The target was a PadR family transcriptional regulator from Lentihominibacter.

Target sequence: MAFKIESSLLDACALAILTRGDTYGYEITQSMKQAIVVSESTLYPVLRRLQKENFCKTYDEPYQGRNRRYYSITEEGRAKLEEYKLQWIDYKTAIETFLGDADNPVQAASDADDSASGTDNENQKKLGGNDDE

Starting nanobody, numbered sequentially along the chain: EVQLVESGGGLVQPGGSLRLSCAASGGISIRDVLGWFRQAPGKEREFVAAISQRRGLKAYADSVKGRFTISADNSKNTAYLQMNSLKPEDTAVYYCAKLSSGSKVDWGQGTLVTVSS

Predicted starting complex, target first:
């Protein structure tokens, strides 16, 4: 695999899945596998980190004679996901400066107002900040 | 530790305007995101708007698009929320938030906005 998926991107994907409804670890893994290469051993540290930071919480429901652990996104998790969405746009814009087709410049997010603070959104700016590591 | 102080809340008639301010005393990195959230009586806190510091990219909840504008003054470590065409549904306590990569959300104490005739 030429590109390793950053742990913060996995955090964002897990949060996005949880916005669709509460679910359990196996189902989260299956949802992510539809789009990216991921294993349960990669996912469980993600879920543990999200819970530690209070971006999700857990509860148990009975299932076939035992408890199944469900994950539920918190208000703080929803806020963090909005941050990740903006940082993702920043990250992919930076990468597209070098890897994008010359004819297809990266578009800023259409639902963002990019004029209010005089931001630097030229595609020759240096790479996006801490989202790379 | 960041301390966030909101101001500018108050009582306003429907169709009116208010400008909220959020002063961040602990410093803000160019890679931080500042946001506004609100909590109406009996409801969960919900996202309103966010701005990235590096590029000034903005996001809004659908319910406020076209009426609210988020902005920032980096020299003062302050974010603003200009709220126009206010509706009774906008009545809530408005919270400022600093969103840091890998860190928990830092919340302000909130400022009350009441939209009522």
């Amino acid at each position: 695999m030429a590109f390793k998926i950053e742990s913060s991107l996995l955090d964002a994907c897990a949060l996005a899945i949880l916005t669709r409804g509460d679910t359990y670890g196996y189902e989260i893994t299956q949802s992510m596998k539809q789009a990216i290469v991921v294993s349960e051993s990669t996912l469980y540290p993600v879920l543990r980190r999200l819970q530690k930071e209070n971006f999700c919480k857990t509860y148990d429901e009975p299932y076939q004679g035992r408890n199944r652990r469900y994950y539920s996104i918190t208000e703080e998790g929803r806020a963090k996901l909005e941050e990740y969405k903006l940082q993702w746009i920043d990250y992919k814009t930076a990468i597209e400066t070098f890897l994008g087709d010359a004819d297809n410049p990266v578009q800023a997010a259409s639902d963002a107002d990019d004029s209010a603070s005089g931001t630097d959104n030229e595609n020759q700016k240096k790479l996006g900040g801490n989202d790379d590591e | 530790e960041v301390q966030l102080v909101e101001s500018g809340g108050g009582l306003v008639q429907p169709g009116g305007s208010l400008r909220l301010s959020c002063a961040a005393s602990g410093g803000i990195s160019i890679r931080d995101v500042l946001g506004w959230f609100r909590q109406a009586p009996g409801k969960e806190r919900e996202f309103v708007a966010a701005i990235s510091q590096r590029r000034g990219l903005k996001a809004y909840a659908d319910s406020v698009k076209g009426r609210f504008t988020i902005s920032a003054d980096n020299s003062k470590n302050t974010a603003y929320l200009q709220m126009n065409s206010l509706k009774p549904e906008d009545t809530a306590v408005y919270y400022c938030a600093k969103l840091s990569s890998g860190s928990k959300v830092d919340w302000g104490q909130g400022t009350l906005v009441t939209v009522s005739s």

All structures and binding outcomes described here were computed, not measured.

The first variant carried V105L in CDR3, and the predicted effect was negative. The nanobody's Val105 had only grazed the target's Glu76 and Ala79, and with leucine no reliable pose emerged. There may have been little room for a longer side chain against this helix.

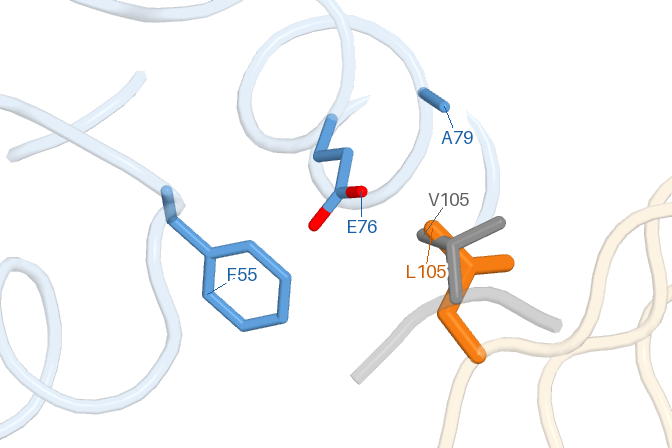
V105L laid onto the earlier pose near target Phe55, Glu76 and Ala79, with the old side chain gray, the new one orange and target residues blue. Only one of the repeated predictions is pictured each time, with dashes for its possible hydrogen bonds; the description keeps to bonds found in a majority of the models.

I51N, in CDR2, was predicted to be damaging. Ile51 had made marginal contact with the target's Leu86, and the asparagine variant could not be placed with confidence. This position usually faces a nanobody's core, so a polar amide may have unsettled the base of the loop.

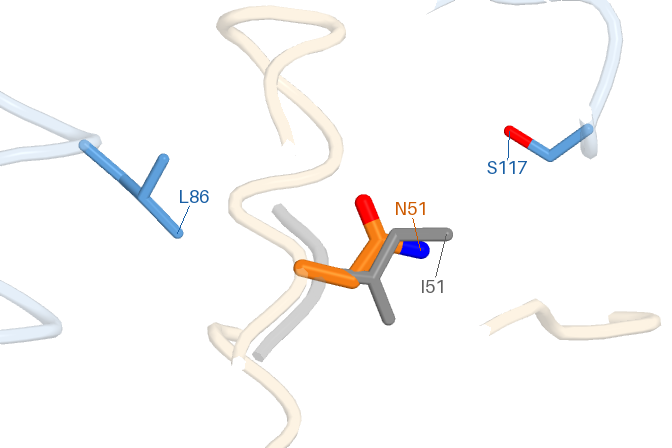
I51N laid onto the earlier pose near target Leu86 and Ser117.

For V33K in CDR1, the predicted effect was strongly negative. Val33 had packed against the target's Glu83 and Gln87. Lysine might in principle have paired with that glutamate, but no credible complex formed, suggesting that a compact fit mattered more than complementary charge.

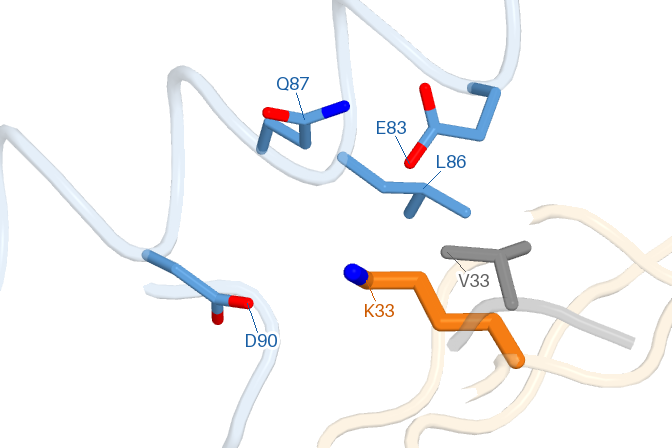
V33K with target Glu83, Leu86, Gln87 and Asp90.

The CDR3 substitution K104Q was predicted to be damaging. Lys104 had just reached the target's Glu53, and glutamine left the pose uncertain. So light a contact explained little, although a positive charge may have helped near this acidic surface.

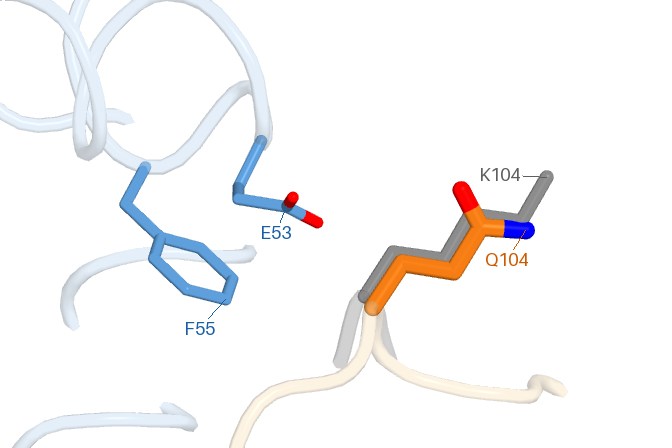
K104Q laid onto the earlier pose near target Glu53 and Phe55.

Combining L57I in CDR2 with S100G in CDR3 had a positive predicted effect. Leu57 had rested on the target's Ile89, and in a shifted pose the branched isoleucine also covered Leu86 and Asp90. Gly100 only brushed the target's Lys80 and Glu83, giving up the backbone hydrogen bond that Ser100 had made to Lys80, and the nanobody's Ser101 lost its backbone bond to Glu83. Meanwhile, its Ser52, Arg55 and Val105 settled against the target's Leu86, Ala94 and Ala79, respectively. Broader packing may have outweighed the lost bonds, though neither substitution could be credited alone. Both entered the baseline.

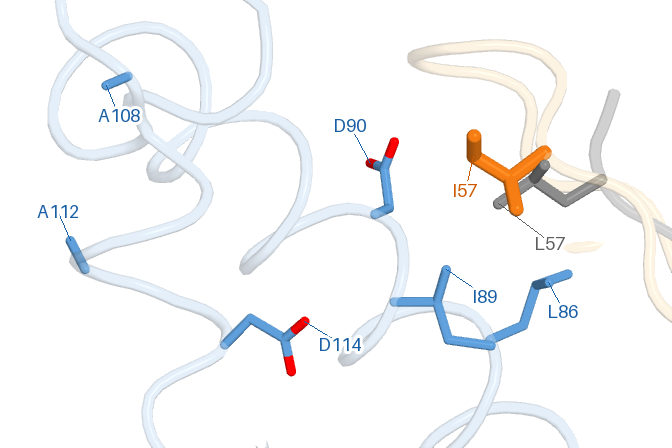
L57I with target residues including Leu86, Ile89 and Asp90.

S52L, also in CDR2, was predicted to be advantageous. Where serine had met only the target's Leu86, leucine lay across Leu86, Gln87 and Asp90, plausibly burying more of the helix face, including the aliphatic parts of its polar side chains. As the pose adjusted, the nanobody's Arg54 made a salt bridge to Asp90 and its Ile57 drew away from Leu86. Leu52 was carried forward.

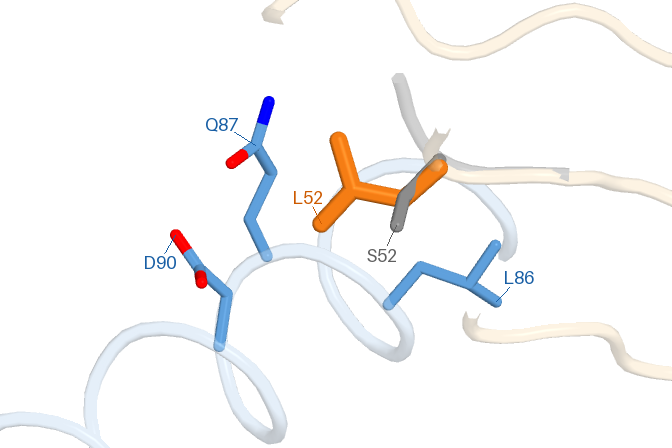
S52L with target Leu86, Gln87 and Asp90, the old binder laid onto the new pose.

G56V was predicted to be tolerated, with no real gain. Gly56 in CDR2 had no steady partner, and valine merely skimmed Asp120 and Glu122 in the target's acidic tail, which offered little to a hydrophobic group. The nanobody's Ser101 recovered its backbone hydrogen bond to the target's Glu83, but the baseline kept glycine.

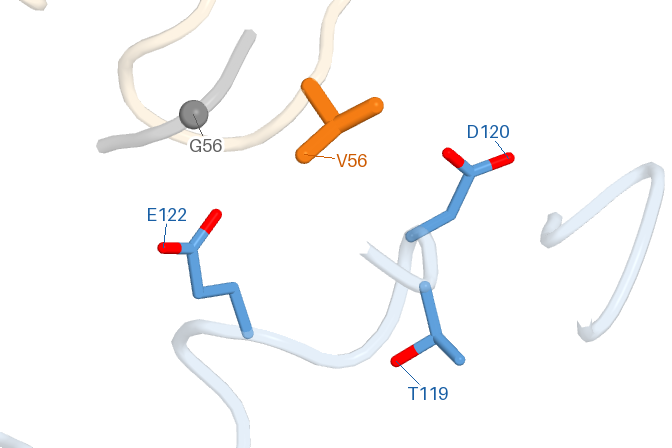
G56V with target Thr119, Asp120 and Glu122.

The next variant paired the reversion I57L with K58T in CDR2, and its predicted effect was negative. The pose moved, yet leucine lay against the target's Ile89 and Asp90 just as isoleucine had. Position 58 traded a faint contact with the target's Asp114 for an equally faint one with Leu86. Loss of the branched shape or of the positive charge could have been responsible; the contacts did not distinguish them.

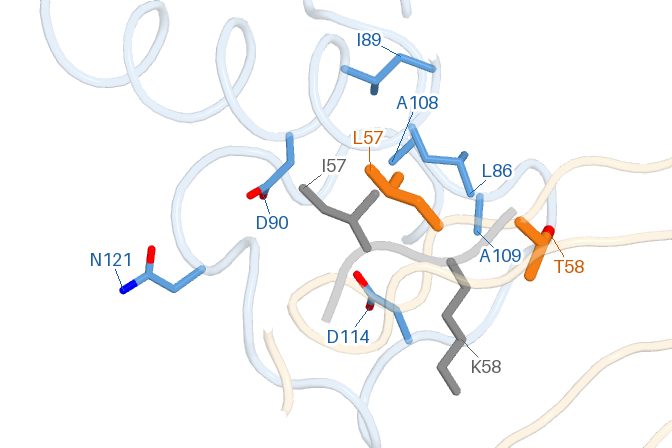
I57L and K58T with target residues including Leu86, Ile89, Asp90 and Asp114.

L52I was predicted to be damaging. Isoleucine kept leucine's partners on the target, Leu86, Gln87 and Asp90, but the nanobody's Val105 lost its packing against Ala79. Branching closer to the backbone may have subtly changed how the nanobody sat, so hydrophobicity alone seemed insufficient here.

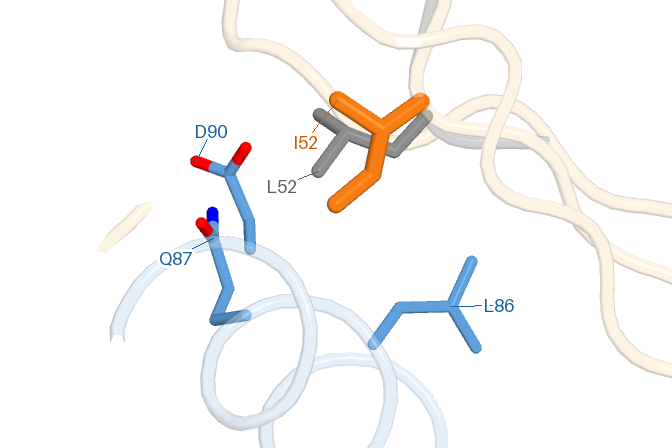
L52I with target Leu86, Gln87 and Asp90.

Together, A50D in CDR2 and G100E in CDR3 had a strongly negative predicted effect. Ala50 had sat against the target's Leu86, and Gly100 had lightly touched its Lys80 and Glu83. With both replaced, no dependable pose was found. Burying a carboxylate against leucine would be costly, as would bringing one close to Glu83, and either could have contributed.

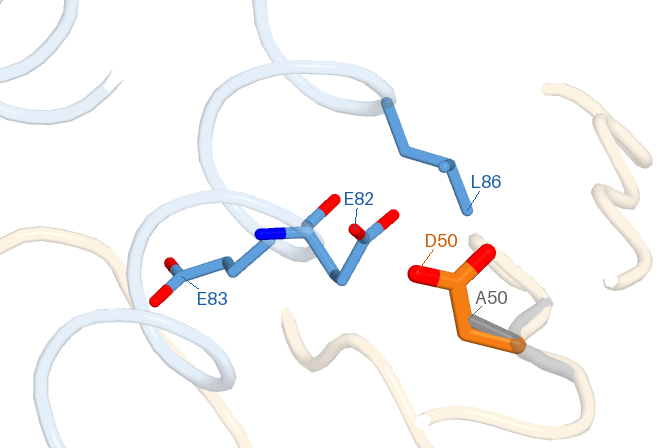
A50D laid onto the earlier pose near target Glu82, Glu83 and Leu86.

The predicted effect of R54K in CDR2 was neutral. Arginine's salt bridge to the target's Asp90 gave way to one from lysine to Asp132 in the tail, and the shifted pose returned the nanobody's Ile57 to the target's Leu86. The original pairing therefore appeared dispensable, although a contact with a probably flexible tail deserved caution. Arg54 stayed in the baseline.

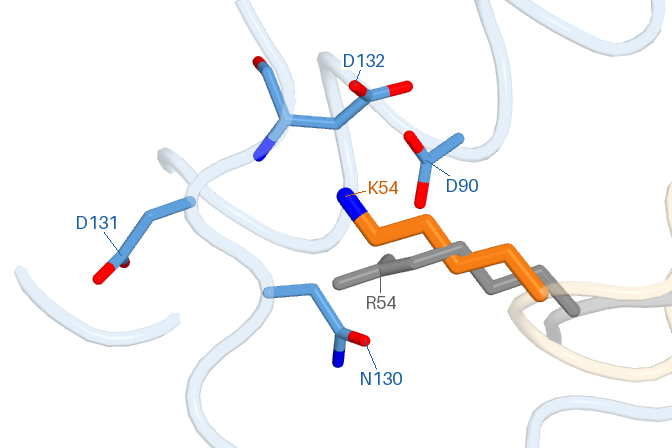
R54K with target Asp90, Asn130, Asp131 and Asp132.

S101P in CDR3 was predicted to be advantageous. Serine had held no consistent contact in the baseline, and proline only grazed the target's Glu83. However, the pose shifted and the backbone of the nanobody's Leu99 gained a hydrogen bond to the target's Lys80. Proline restricts backbone rotation, so it probably helped by shaping the loop. This variant became the baseline.

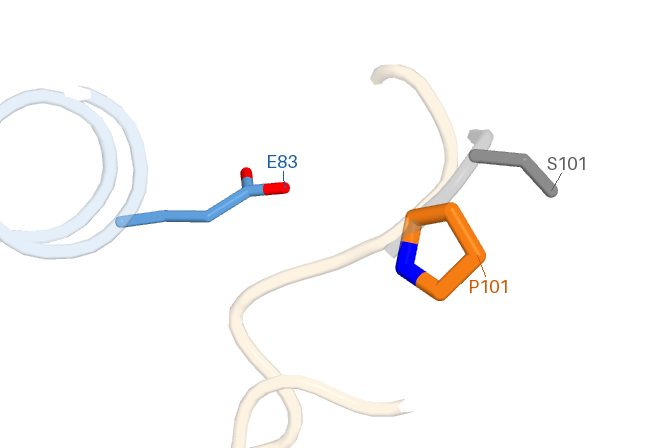
S101P with target Glu83.

Nearby in CDR3, L99Y was predicted to be severely damaging. Tyrosine preserved leucine's packing on the target's Ala79 and Glu83 and hydrogen-bonded to the backbone of Ala79, but the backbone bond to Lys80 disappeared. The ring may have fitted this site poorly and displaced the loop, a cost that the new bond did not repay.

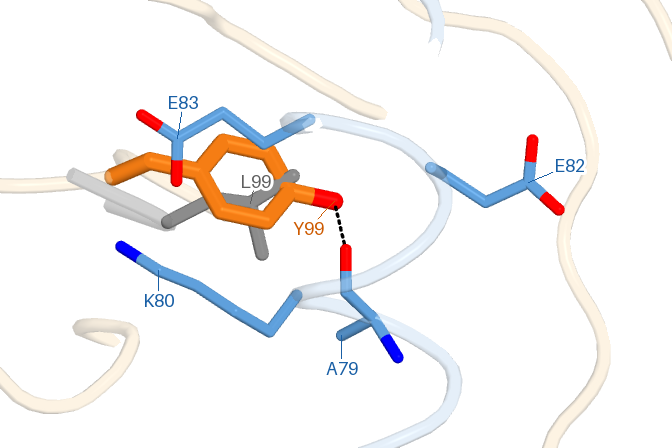
L99Y with target Ala79, Lys80, Glu82 and Glu83.

For A50Y in CDR2 combined with S103I in CDR3, the predicted effect was strongly negative. Ala50 had been in slight contact with the target's Leu86, while Ser103 had hydrogen-bonded to its Glu53. The variant had no convincing pose. Tyrosine may have crowded the interface, and isoleucine has no hydroxyl to offer a carboxylate, but their effects could not be separated.

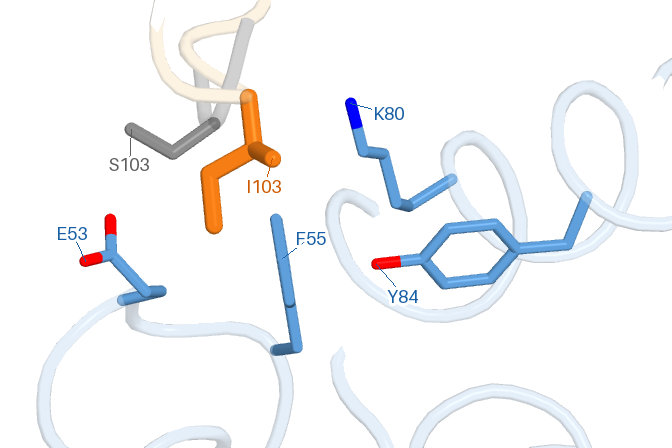
S103I laid onto the earlier pose near target Glu53, Phe55, Lys80 and Tyr84.

V105W was predicted to be highly damaging. Val105 in CDR3 had been packing against the target's Ala79, and with tryptophan the complex could not be modelled reliably. Since leucine had done less harm in the starting design, the pattern suggested a tight space in which greater bulk cost more.

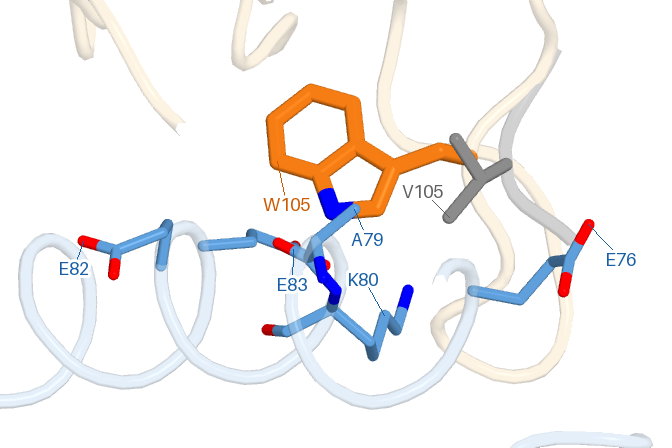
V105W laid onto the earlier pose near target Glu76, Ala79, Lys80, Glu82 and Glu83.

L99K had a large negative predicted effect. Leu99 had provided packing against the target's Ala79 and Glu83 and a backbone bond to Lys80, whereas lysine yielded no trustworthy pose. Its charge may have been poorly accommodated beside Ala79 and Lys80, despite the neighbouring glutamates. Taken with the tyrosine result, this pointed to a site suited to a medium-sized aliphatic side chain.

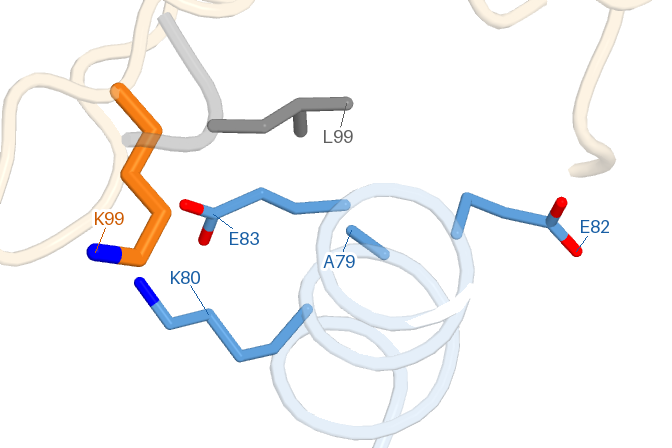
L99K laid onto the earlier pose near target Ala79, Lys80, Glu82 and Glu83.

The best design overall carried S52L, L57I, S100G and S101P. It was predicted to be far better than the starting nanobody, with moderate confidence in the modelled interface.

Final sequence: EVQLVESGGGLVQPGGSLRLSCAASGGISIRDVLGWFRQAPGKEREFVAAILQRRGIKAYADSVKGRFTISADNSKNTAYLQMNSLKPEDTAVYYCAKLGPGSKVDWGQGTLVTVSS

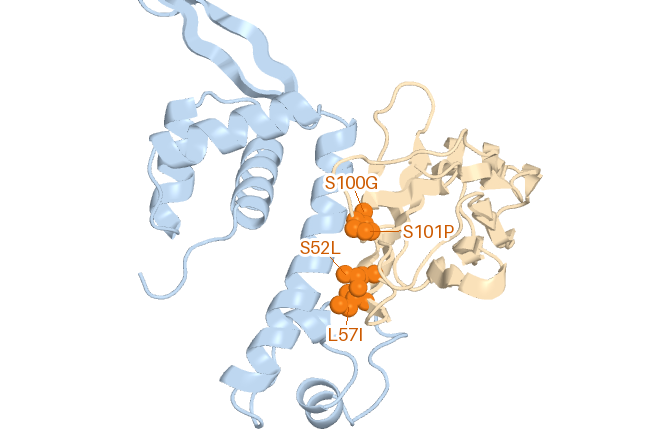
The whole final complex, with the target pale blue, the nanobody pale orange and side chains that differ from the start as orange spheres.

Overall, the predictions favored close-fitting aliphatic side chains along the target's helix from Glu75 to Asp90. On the nanobody, these were Leu99 and Val105 around the target's Ala79, Val33 against Glu83 and Gln87, and Leu52 across Leu86, Gln87 and Asp90. They also favored proline at nanobody position 101 and, as a pair, Gly100 with Ile57, the latter lying on the target's Ile89 and Asp90. The framework added aromatic packing, with Phe37 and Trp107 on the target's Ala79 and Phe47 on its Glu82, though these positions were never varied. Polar contacts in the final model ran from the nanobody's Arg55 to Asp90, from Ser103 to Glu53, from the backbone of Arg45 to Glu75, and from the backbones of Leu99 and Gly102 to Lys80.

The predictions disfavored lysine at nanobody positions 33 and 99, despite the target's acidity, as well as tyrosine at 99, anything bulkier tried at 105, isoleucine at 52, asparagine at 51 and glutamine in place of Lys104. Keeping Ala50 small looked prudent, although it was only changed alongside other residues, and reaching the target's acidic tail brought no predicted benefit.